Side-chain swaps in a nanobody against a lipocalin-like protein

The target was a lipocalin-like domain-containing protein from Mucilaginibacter, possibly just one domain of it. The site lay mostly on beta strands and partly on their connecting loops.

Target sequence: MKTILKIILLPISLWTACTSNKTTGFTPGTYVNHAESTYSVADDTLKISADYQITRRTTYHRTNGQPKHLTKHFTGVWDENKQVLTLTQTGTVLLFRPAEKTLLLGNSIYRKIN

Starting nanobody: EVQLLESGGGLVQPGGSLRLSCAASGRTFSLEGMGWFRQAPGKGREFVATIEWRDGKTYYGDSVKGRFTISRDNSKNTAYLQMNSLRAEDTAVYYCAAADSDIFPPDKETFFAYWGQGTQVTVSS

Here is the predicted structure of the unmutated complex.
């Protein structure tokens, strides 16, 4: 009985693995960070697509300065075992923590908002 | 892509001096700034100093202002951190960092795209 169920579940698990390509989608989404210091305030947004294209939008201003806006685009390579996305242009590593709904860029925590 | 090679760390007595160097190689034409961040055991990474590459403007963390001086040699693609009047609390791994964006917050580590492997500075009697 249990052995037959295990055998039957293997094909279903393979079929589920094909459909879970859509559900391995924690990494795609929008991630935000707000950081303040003596010199500046920065609001930073990482938008990550399902094909691991990244748009980084930053709004920052220096103390007594006007807001400035920057948009940059990157391509990422995903490592499922390490849960990291490496940006090909710079070698920057984004470490994903699905249980916490965050990613790390260096020591900075970006929280997933959608 | 840019690679950073750090040097100049070591052991020094309180009140002493050290000079750190960070040489950039690779696609250095995109270099907009270089700086240092440091991490003491059990602490987060702390901003030390940044220099803007094109105009030479400098920025310092409050704990090092007046004691540390950042400078650059554009012909060698190298930044230097002169550390004077060293104290025990300056003990840390010092990481060189580089920015490739023409707009970057000088004291926010996430806007520095390239990082060295770090060099140990130990201030001990």
């Amino acid at each position: 009985m249990k052995t037959i169920l295990k055998i039957i579940l293997l094909p279903i698990s393979l079929w589920t693995a094909c459909t879970s390509n859509k559900t391995t989608g924690f990494t795609p989404g929008t991630y935000v960070n707000h950081a303040e210091s003596t010199y500046s305030v920065a609001d930073d947004t990482l938008k990550i697509s399902a094909d691991y294209q990244i748009t980084r939008r930053t709004t920052y201003h220096r103390t007594n300065g006007q807001p400035k806006h920057l948009t940059k685009h990157f391509t990422g390579v995903w490592d499922e075992n390490k849960q990291v996305l490496t940006l090909t242009q710079t070698g920057t590593v984004l470490l994903f923590r699905p249980a916490e709904k965050t990613l790390l860029l260096g020591n900075s925590i970006y929280r997933k908002i959608n | 892509e840019v690679q950073l090679l750090e040097s100049g760390g070591g052991l020094v007595q309180p009140g002493g001096s050290l000079r750190l160097s960070c040489a950039a190689s690779g696609r250095t034409f995109s270099l907009e700034g270089m700086g240092w961040f440091r991490q003491a055991p059990g602490k987060g990474r702390e901003f030390v100093a940044t220099i803007e590459w094109r105009d030479g403007k400098t920025y310092y963390g409050d704990s090092v202002k007046g004691r540390f001086t950042i400078s650059r040699d554009n012909s060698k693609n190298t930044a230097y951190l002169q550390m004077n009047s060293l104290r025990a609390e300056d003990t840390a791994v010092y990481y060189c960092a580089a920015a490739d964006s023409d707009i970057f917050p000088p004291d926010k580590e996430t806007f520095f795209a390239y990082w060295g492997q770090g060099t140990q500075v130990t201030v001990s009697s």

Every structure and outcome here was predicted rather than measured, so effects on binding are presumably no more than sensible guesses. Numbering runs sequentially along each chain, without an antibody scheme. Each round was compared with the reference, the best design up to that point. Swapped residues belong to the binder, in CDR3 unless noted, and the residues they touch belong to the target.

Round 1. The swaps were I103Q and E109H. Ile103 had packed against the target's Tyr60 and Lys68, and Glu109 had hydrogen-bonded to the backbone of its Asn107. The pair came out behind in the prediction, with no reliable placement on the target. Losing either a hydrophobic contact or an acidic partner could have been responsible.

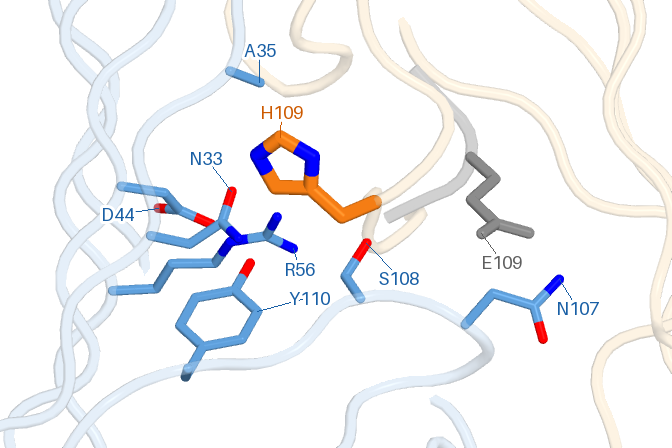
E109H near target Asn107 and Ser108, with the old side chain gray, the new one orange and target residues blue. These views use one predicted model apiece and draw its polar contacts as dashes; the text follows the consensus of the predictions, so the two can differ.

Round 2. P106W was combined with K108S. Pro106 had only grazed Arg62, whereas Lys108 had lain against Ala35, Glu36 and Ala42 and hydrogen-bonded to Ser37 and Ser40. This was computed to be unfavorable, and the binding mode became uncertain. Serine may have left a gap, or tryptophan may have disturbed the loop.

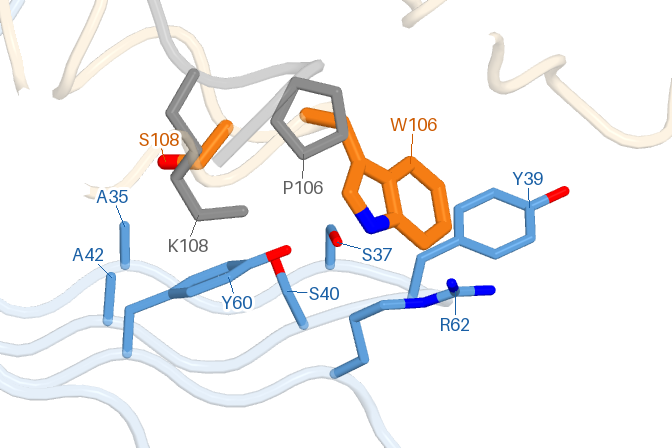
K108S and P106W with target Ala35, Ser37, Tyr39, Ser40 and Arg62.

Round 3. Y59R altered CDR2, where Tyr59 had rested on Tyr39 and Arg62 and hydrogen-bonded to the latter. The variant fell behind in the prediction and lacked a dependable pose. Arginine probably suited the spot poorly because it removed a ring and set one positive charge beside another.

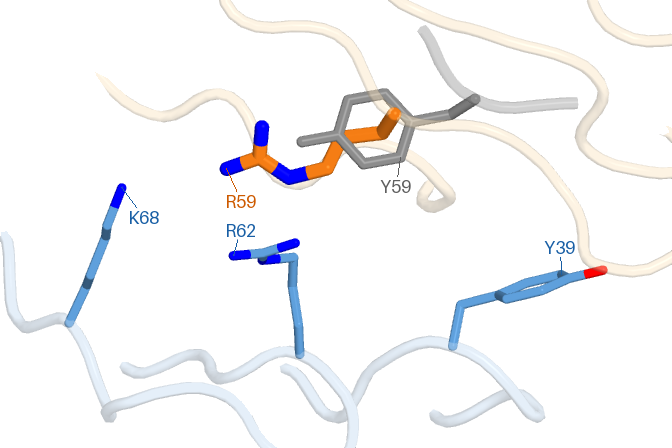
Y59R beside target Tyr39, Arg62 and Lys68.

Round 4. P105L replaced a proline that had leaned on the target's Tyr60. The prediction was about level, and the reference stayed. Leucine kept that contact. The backbone of binder Phe104 gained a hydrogen bond to Arg62, while binder Asp100 lost its salt bridge to Lys72 and binder Phe111 left Ala42, so gains and losses may have cancelled.

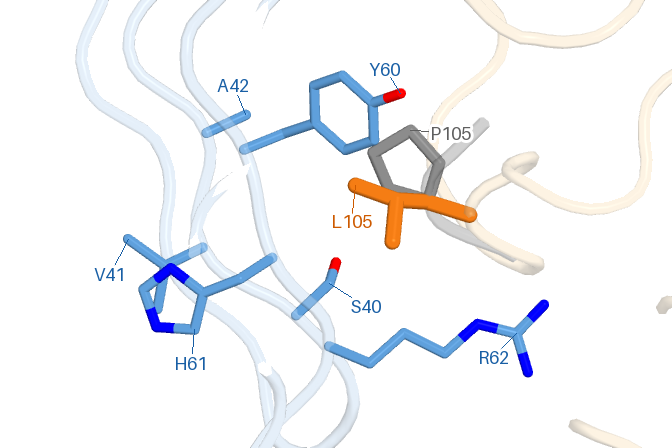
P105L among target Ser40, Ala42, Tyr60 and Arg62.

Round 5. S101G came with F111Y. Ser101 had brushed Leu70 and Lys72, and Phe111 had sat against Ala42, Asp44, Arg56 and Thr58. Together they were computed to be unfavorable, leaving the complex poorly defined. Glycine may have loosened the loop, or the added hydroxyl may have crowded the ring's niche.

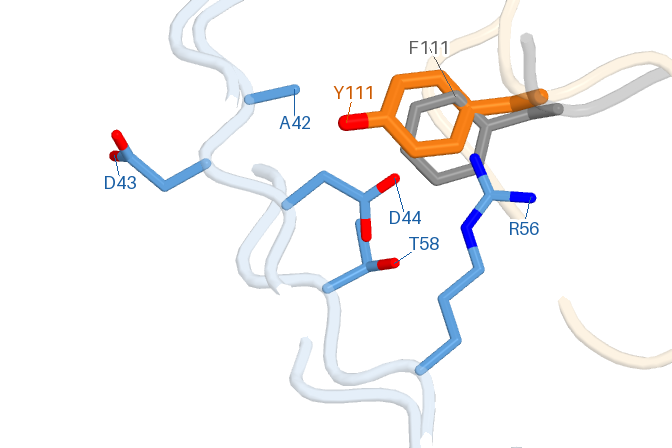
F111Y with target Ala42, Asp44, Arg56 and Thr58.

Round 6. S101A and E109L changed the serine near Leu70 and Lys72 and the glutamate bonded to the backbone of target Asn107. The design came out behind in the prediction, without a trustworthy pose. Leucine's side chain cannot hydrogen-bond, a plausible cost, although the alanine could also have mattered.

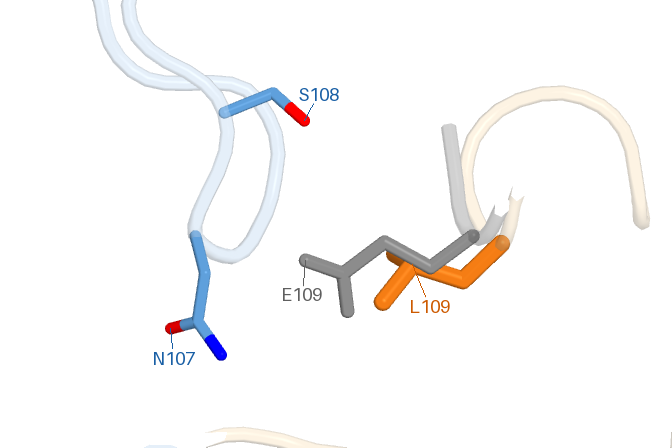
E109L next to target Asn107 and Ser108.

Round 7. K108Y exchanged the lysine that had reached across Ala35, Glu36, Ser37, Ser40 and Ala42. The computed effect was roughly neutral, and the swap was not kept. Tyrosine covered the same patch and hydrogen-bonded to the backbone of the first four residues. A large neutral side chain could apparently stand in for the positive one.

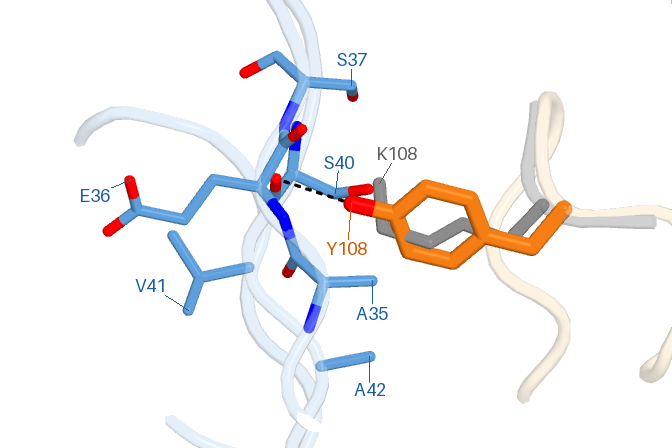
K108Y against target Ala35, Glu36, Ser37, Ser40 and Ala42.

Round 8. The swaps were P106Q and D107N. Pro106 had lightly touched Arg62, while Asp107 had hydrogen-bonded to Ser37 and Ser40 and lain against Tyr39. The variant came out far behind in the prediction, and no credible pose emerged. Proline's rigidity, aspartate's charged hydrogen bonds, or both may have been missed.

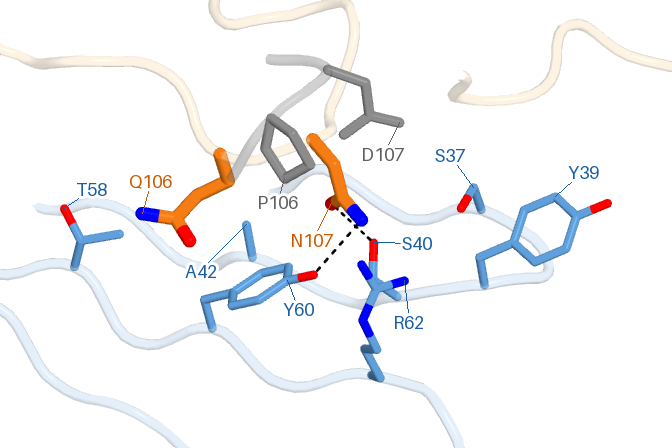
D107N and P106Q near target Ser37, Tyr39, Ser40 and Arg62.

Round 9. P105N and F111Y changed the proline on target Tyr60 and the ring against Ala42, Asp44, Arg56 and Thr58. This combination was computed to be unfavorable and could not be placed with confidence. Both swaps added polarity to packing residues. F111Y had now featured in two setbacks, but never alone.

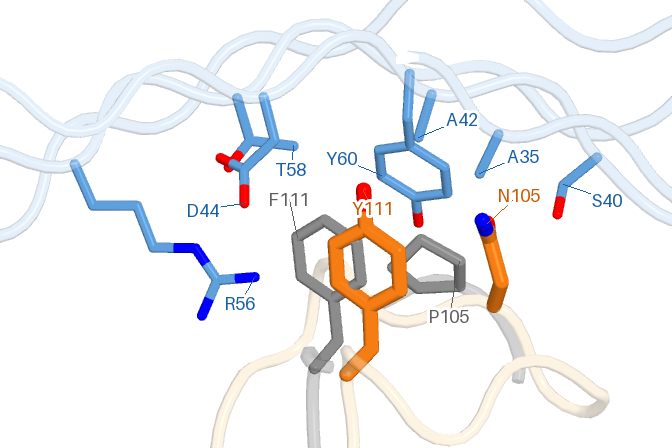
F111Y and P105N with target Ala42, Asp44, Arg56, Thr58 and Tyr60.

Round 10. I103M was paired with D107V. Ile103 had contacted the target's Tyr60 and Lys68, and Asp107 its Ser37, Tyr39 and Ser40. The prediction put the pair behind, with an uncertain pose. Valine could not reproduce aspartate's side-chain hydrogen bonds, though flexible methionine may have contributed too.

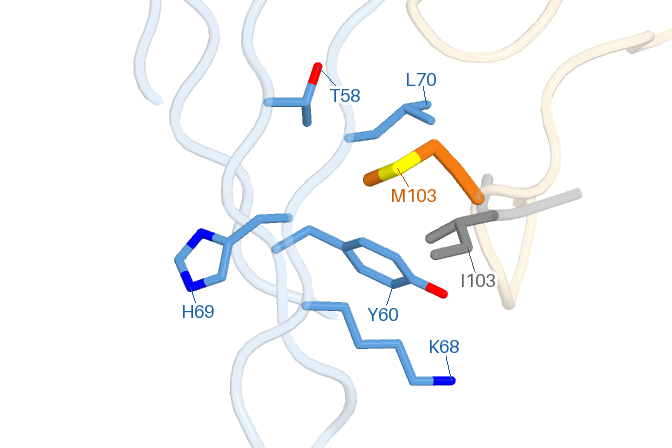
I103M overlaid on the earlier design's pose, near target Tyr60, Lys68 and Leu70.

Round 11. P105E accompanied T110Y. Pro105 had touched target Tyr60, and Thr110 had hydrogen-bonded to Arg56 and packed on target Leu105. The computed result was unfavorable, and the interface could not be trusted. A charge at a packing position or a bulky ring replacing threonine might explain it.

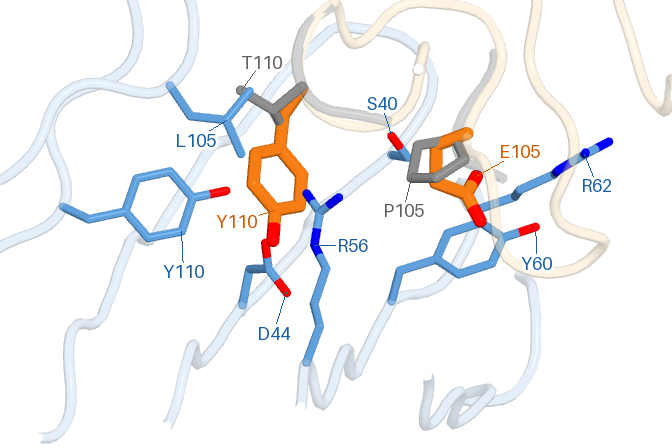
T110Y and P105E overlaid on the earlier design's pose, with target Arg56, Tyr60 and Leu105.

Round 12. P105F and E109D replaced the proline on target Tyr60 and the glutamate bonded to the backbone of target Asn107. The design came out far ahead in the prediction and became the reference. Phe105 kept Tyr60 and spread over Ala35, Glu36, Ser37, Ser40, Val41 and Ala42, while binder Lys108 withdrew from Ala35. The shorter Asp109 retained its hydrogen bond and added contact with target Gly106. Binder Arg45, in the framework, also bonded to the target at Asn107. The ring's broad coverage was a likely cause, but neither swap was tested alone.

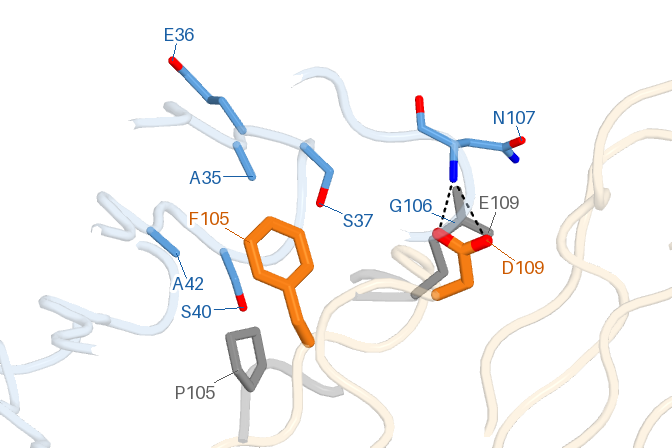
P105F and E109D with target Ala35, Ser37, Ser40, Ala42, Gly106 and Asn107.

Round 13. F104V shrank a residue whose backbone had hydrogen-bonded to target Tyr60. It was computed to be strongly unfavorable, and no convincing pose remained. The contacts did not explain this, since valine offers the same backbone groups.

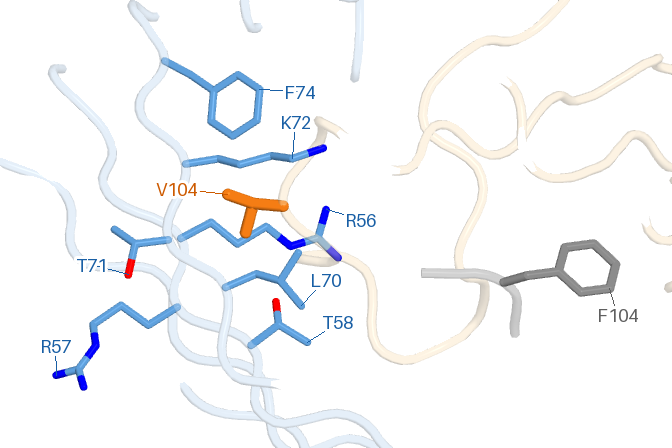
F104V overlaid on the earlier design's pose, near target Thr58, Leu70 and Lys72.

Round 14. F104W was joined by Y114L. Phe104 had made its backbone bond to target Tyr60, and Tyr114 had just reached Thr90. The pair landed far behind in the prediction, with its placement unresolved. Such modest contacts gave no clear reason, though the loop's shape may have changed.

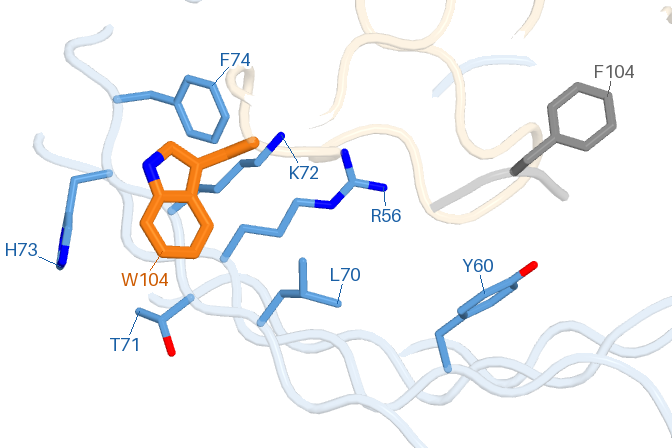
F104W overlaid on the earlier design's pose, near target Tyr60, Leu70 and Lys72.

Round 15. The swaps were D100K and K108P. Asp100 had formed a salt bridge with Lys72, while Lys108 now only skimmed Glu36 and Ser37. The computed outcome was strongly unfavorable, without a reliable complex. Charge reversal probably turned attraction into repulsion, and proline may also have strained the backbone.

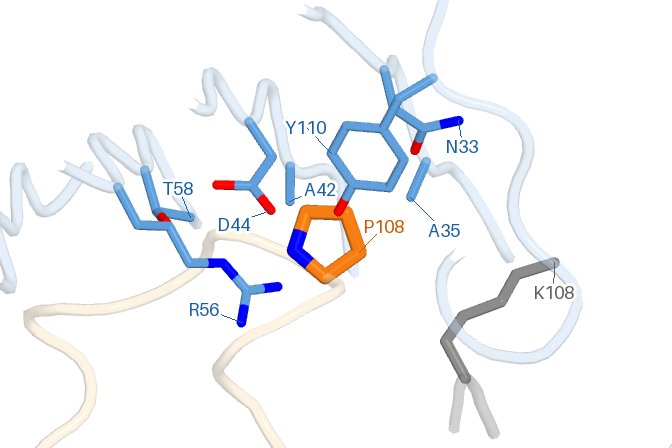
K108P overlaid on the earlier design's pose, with target Ala35, Ala42 and Arg56.

Round 16. I103V came with T110Q. Ile103 had packed on the target's Thr58, Tyr60 and Leu70. Thr110 had touched its Leu105 and Ser108 and made a backbone hydrogen bond to Arg56. The prediction placed this design ahead, and both swaps were carried forward. Valine kept the same partners. Glutamine gave up Leu105 but held the Arg56 bond and added hydrogen bonds to the target's Asn33, Ser108 and Tyr110. Its longer polar reach plausibly helped, although valine's share was unknown.

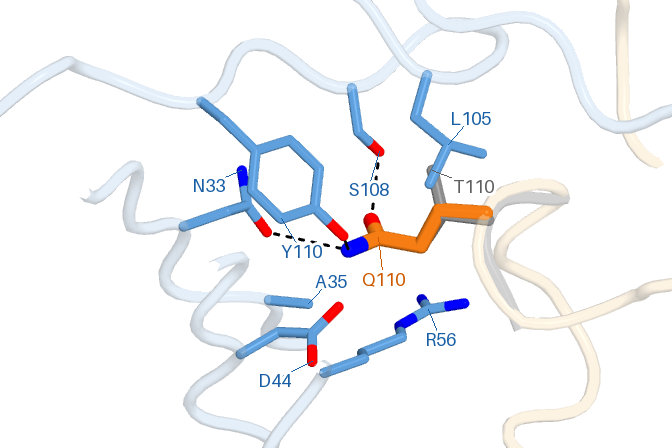
T110Q among target Asn33, Arg56, Leu105, Ser108 and Tyr110.

Round 17. D107E and F111L changed the aspartate on Ser37 and Tyr39 and the ring on Ala42, Asp44, Arg56 and Thr58. Together they came out far behind in the prediction, and the pose was doubtful. Charge and hydrophobicity were preserved, so side-chain length or shape probably mattered at one or both positions.

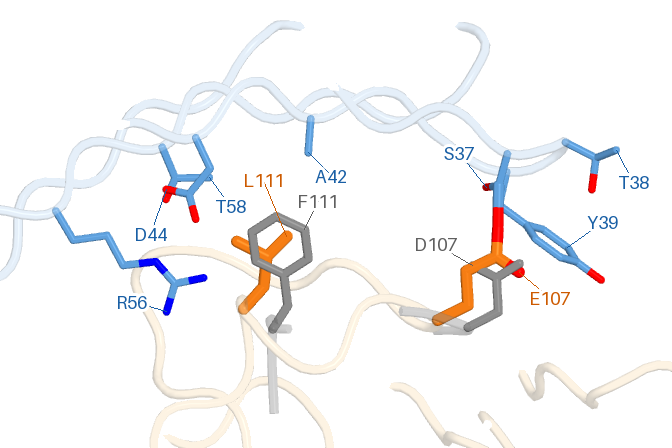
F111L and D107E with target Ser37, Tyr39, Ala42, Arg56 and Thr58.

Round 18. F104V was tried on the current reference, where the backbone of Phe104 still bonded to target Tyr60. The swap was computed to be favorable and was kept. Val104 packed on Tyr60, which binder Val103 left, and made a backbone hydrogen bond to Ser40. Binder Ser101 gained Leu70 and Lys72, and binder Asp102 hydrogen-bonded to Tyr60. The background differed from round 13 only by I103V and T110Q, so one or both presumably let the loop settle differently.

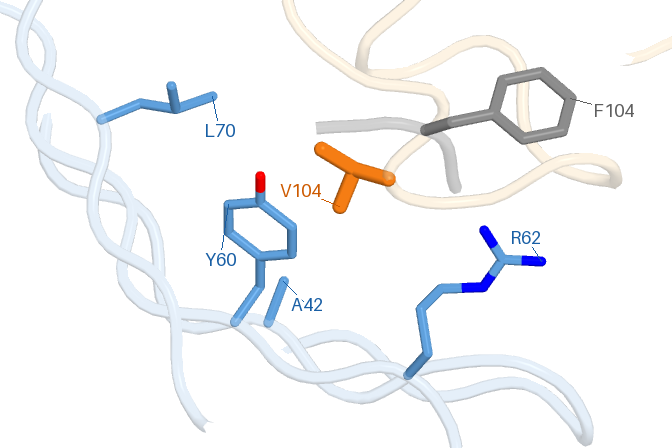
F104V near target Ala42, Tyr60, Arg62 and Leu70.

This last design was the best overall. It carried I103V, F104V, P105F, E109D and T110Q, had a confidently modelled interface, and came out far ahead of the start in the prediction.

Final nanobody: EVQLLESGGGLVQPGGSLRLSCAASGRTFSLEGMGWFRQAPGKGREFVATIEWRDGKTYYGDSVKGRFTISRDNSKNTAYLQMNSLRAEDTAVYYCAAADSDVVFPDKDQFFAYWGQGTQVTVSS

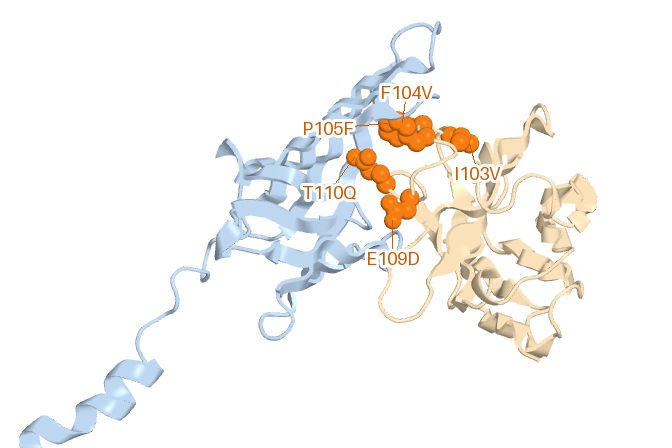
The final complex, with the target pale blue, the binder pale orange and side chains that differ from the start as orange spheres.

Against this target, the predictions favored an interface carried mainly by CDR3. Phenylalanine at binder position 105 covered the patch from Ala35 to Ala42, and another at 111 lay against Arg56 and Thr58. Polar side chains bordered these rings: aspartate at 107 for target Ser37, aspartate at 109 for target Asn107, and glutamine at 110 for target Asn33, Ser108 and Tyr110. The target's Arg62, Lys68 and Lys72 paired with binder Glu52, Asp102 and Asp100, respectively, while binder Tyr59 and Pro106 packed on Tyr39. Valine suited 104 only once Val103 and Gln110 were present.

The predictions disfavored arginine at binder position 59, as well as combinations that reversed the charge at 100, put polar residues at 105, removed the acid at 109, or replaced Pro106, Asp107 or Phe111. Those combinations came from paired swaps, so each individual warning remains tentative.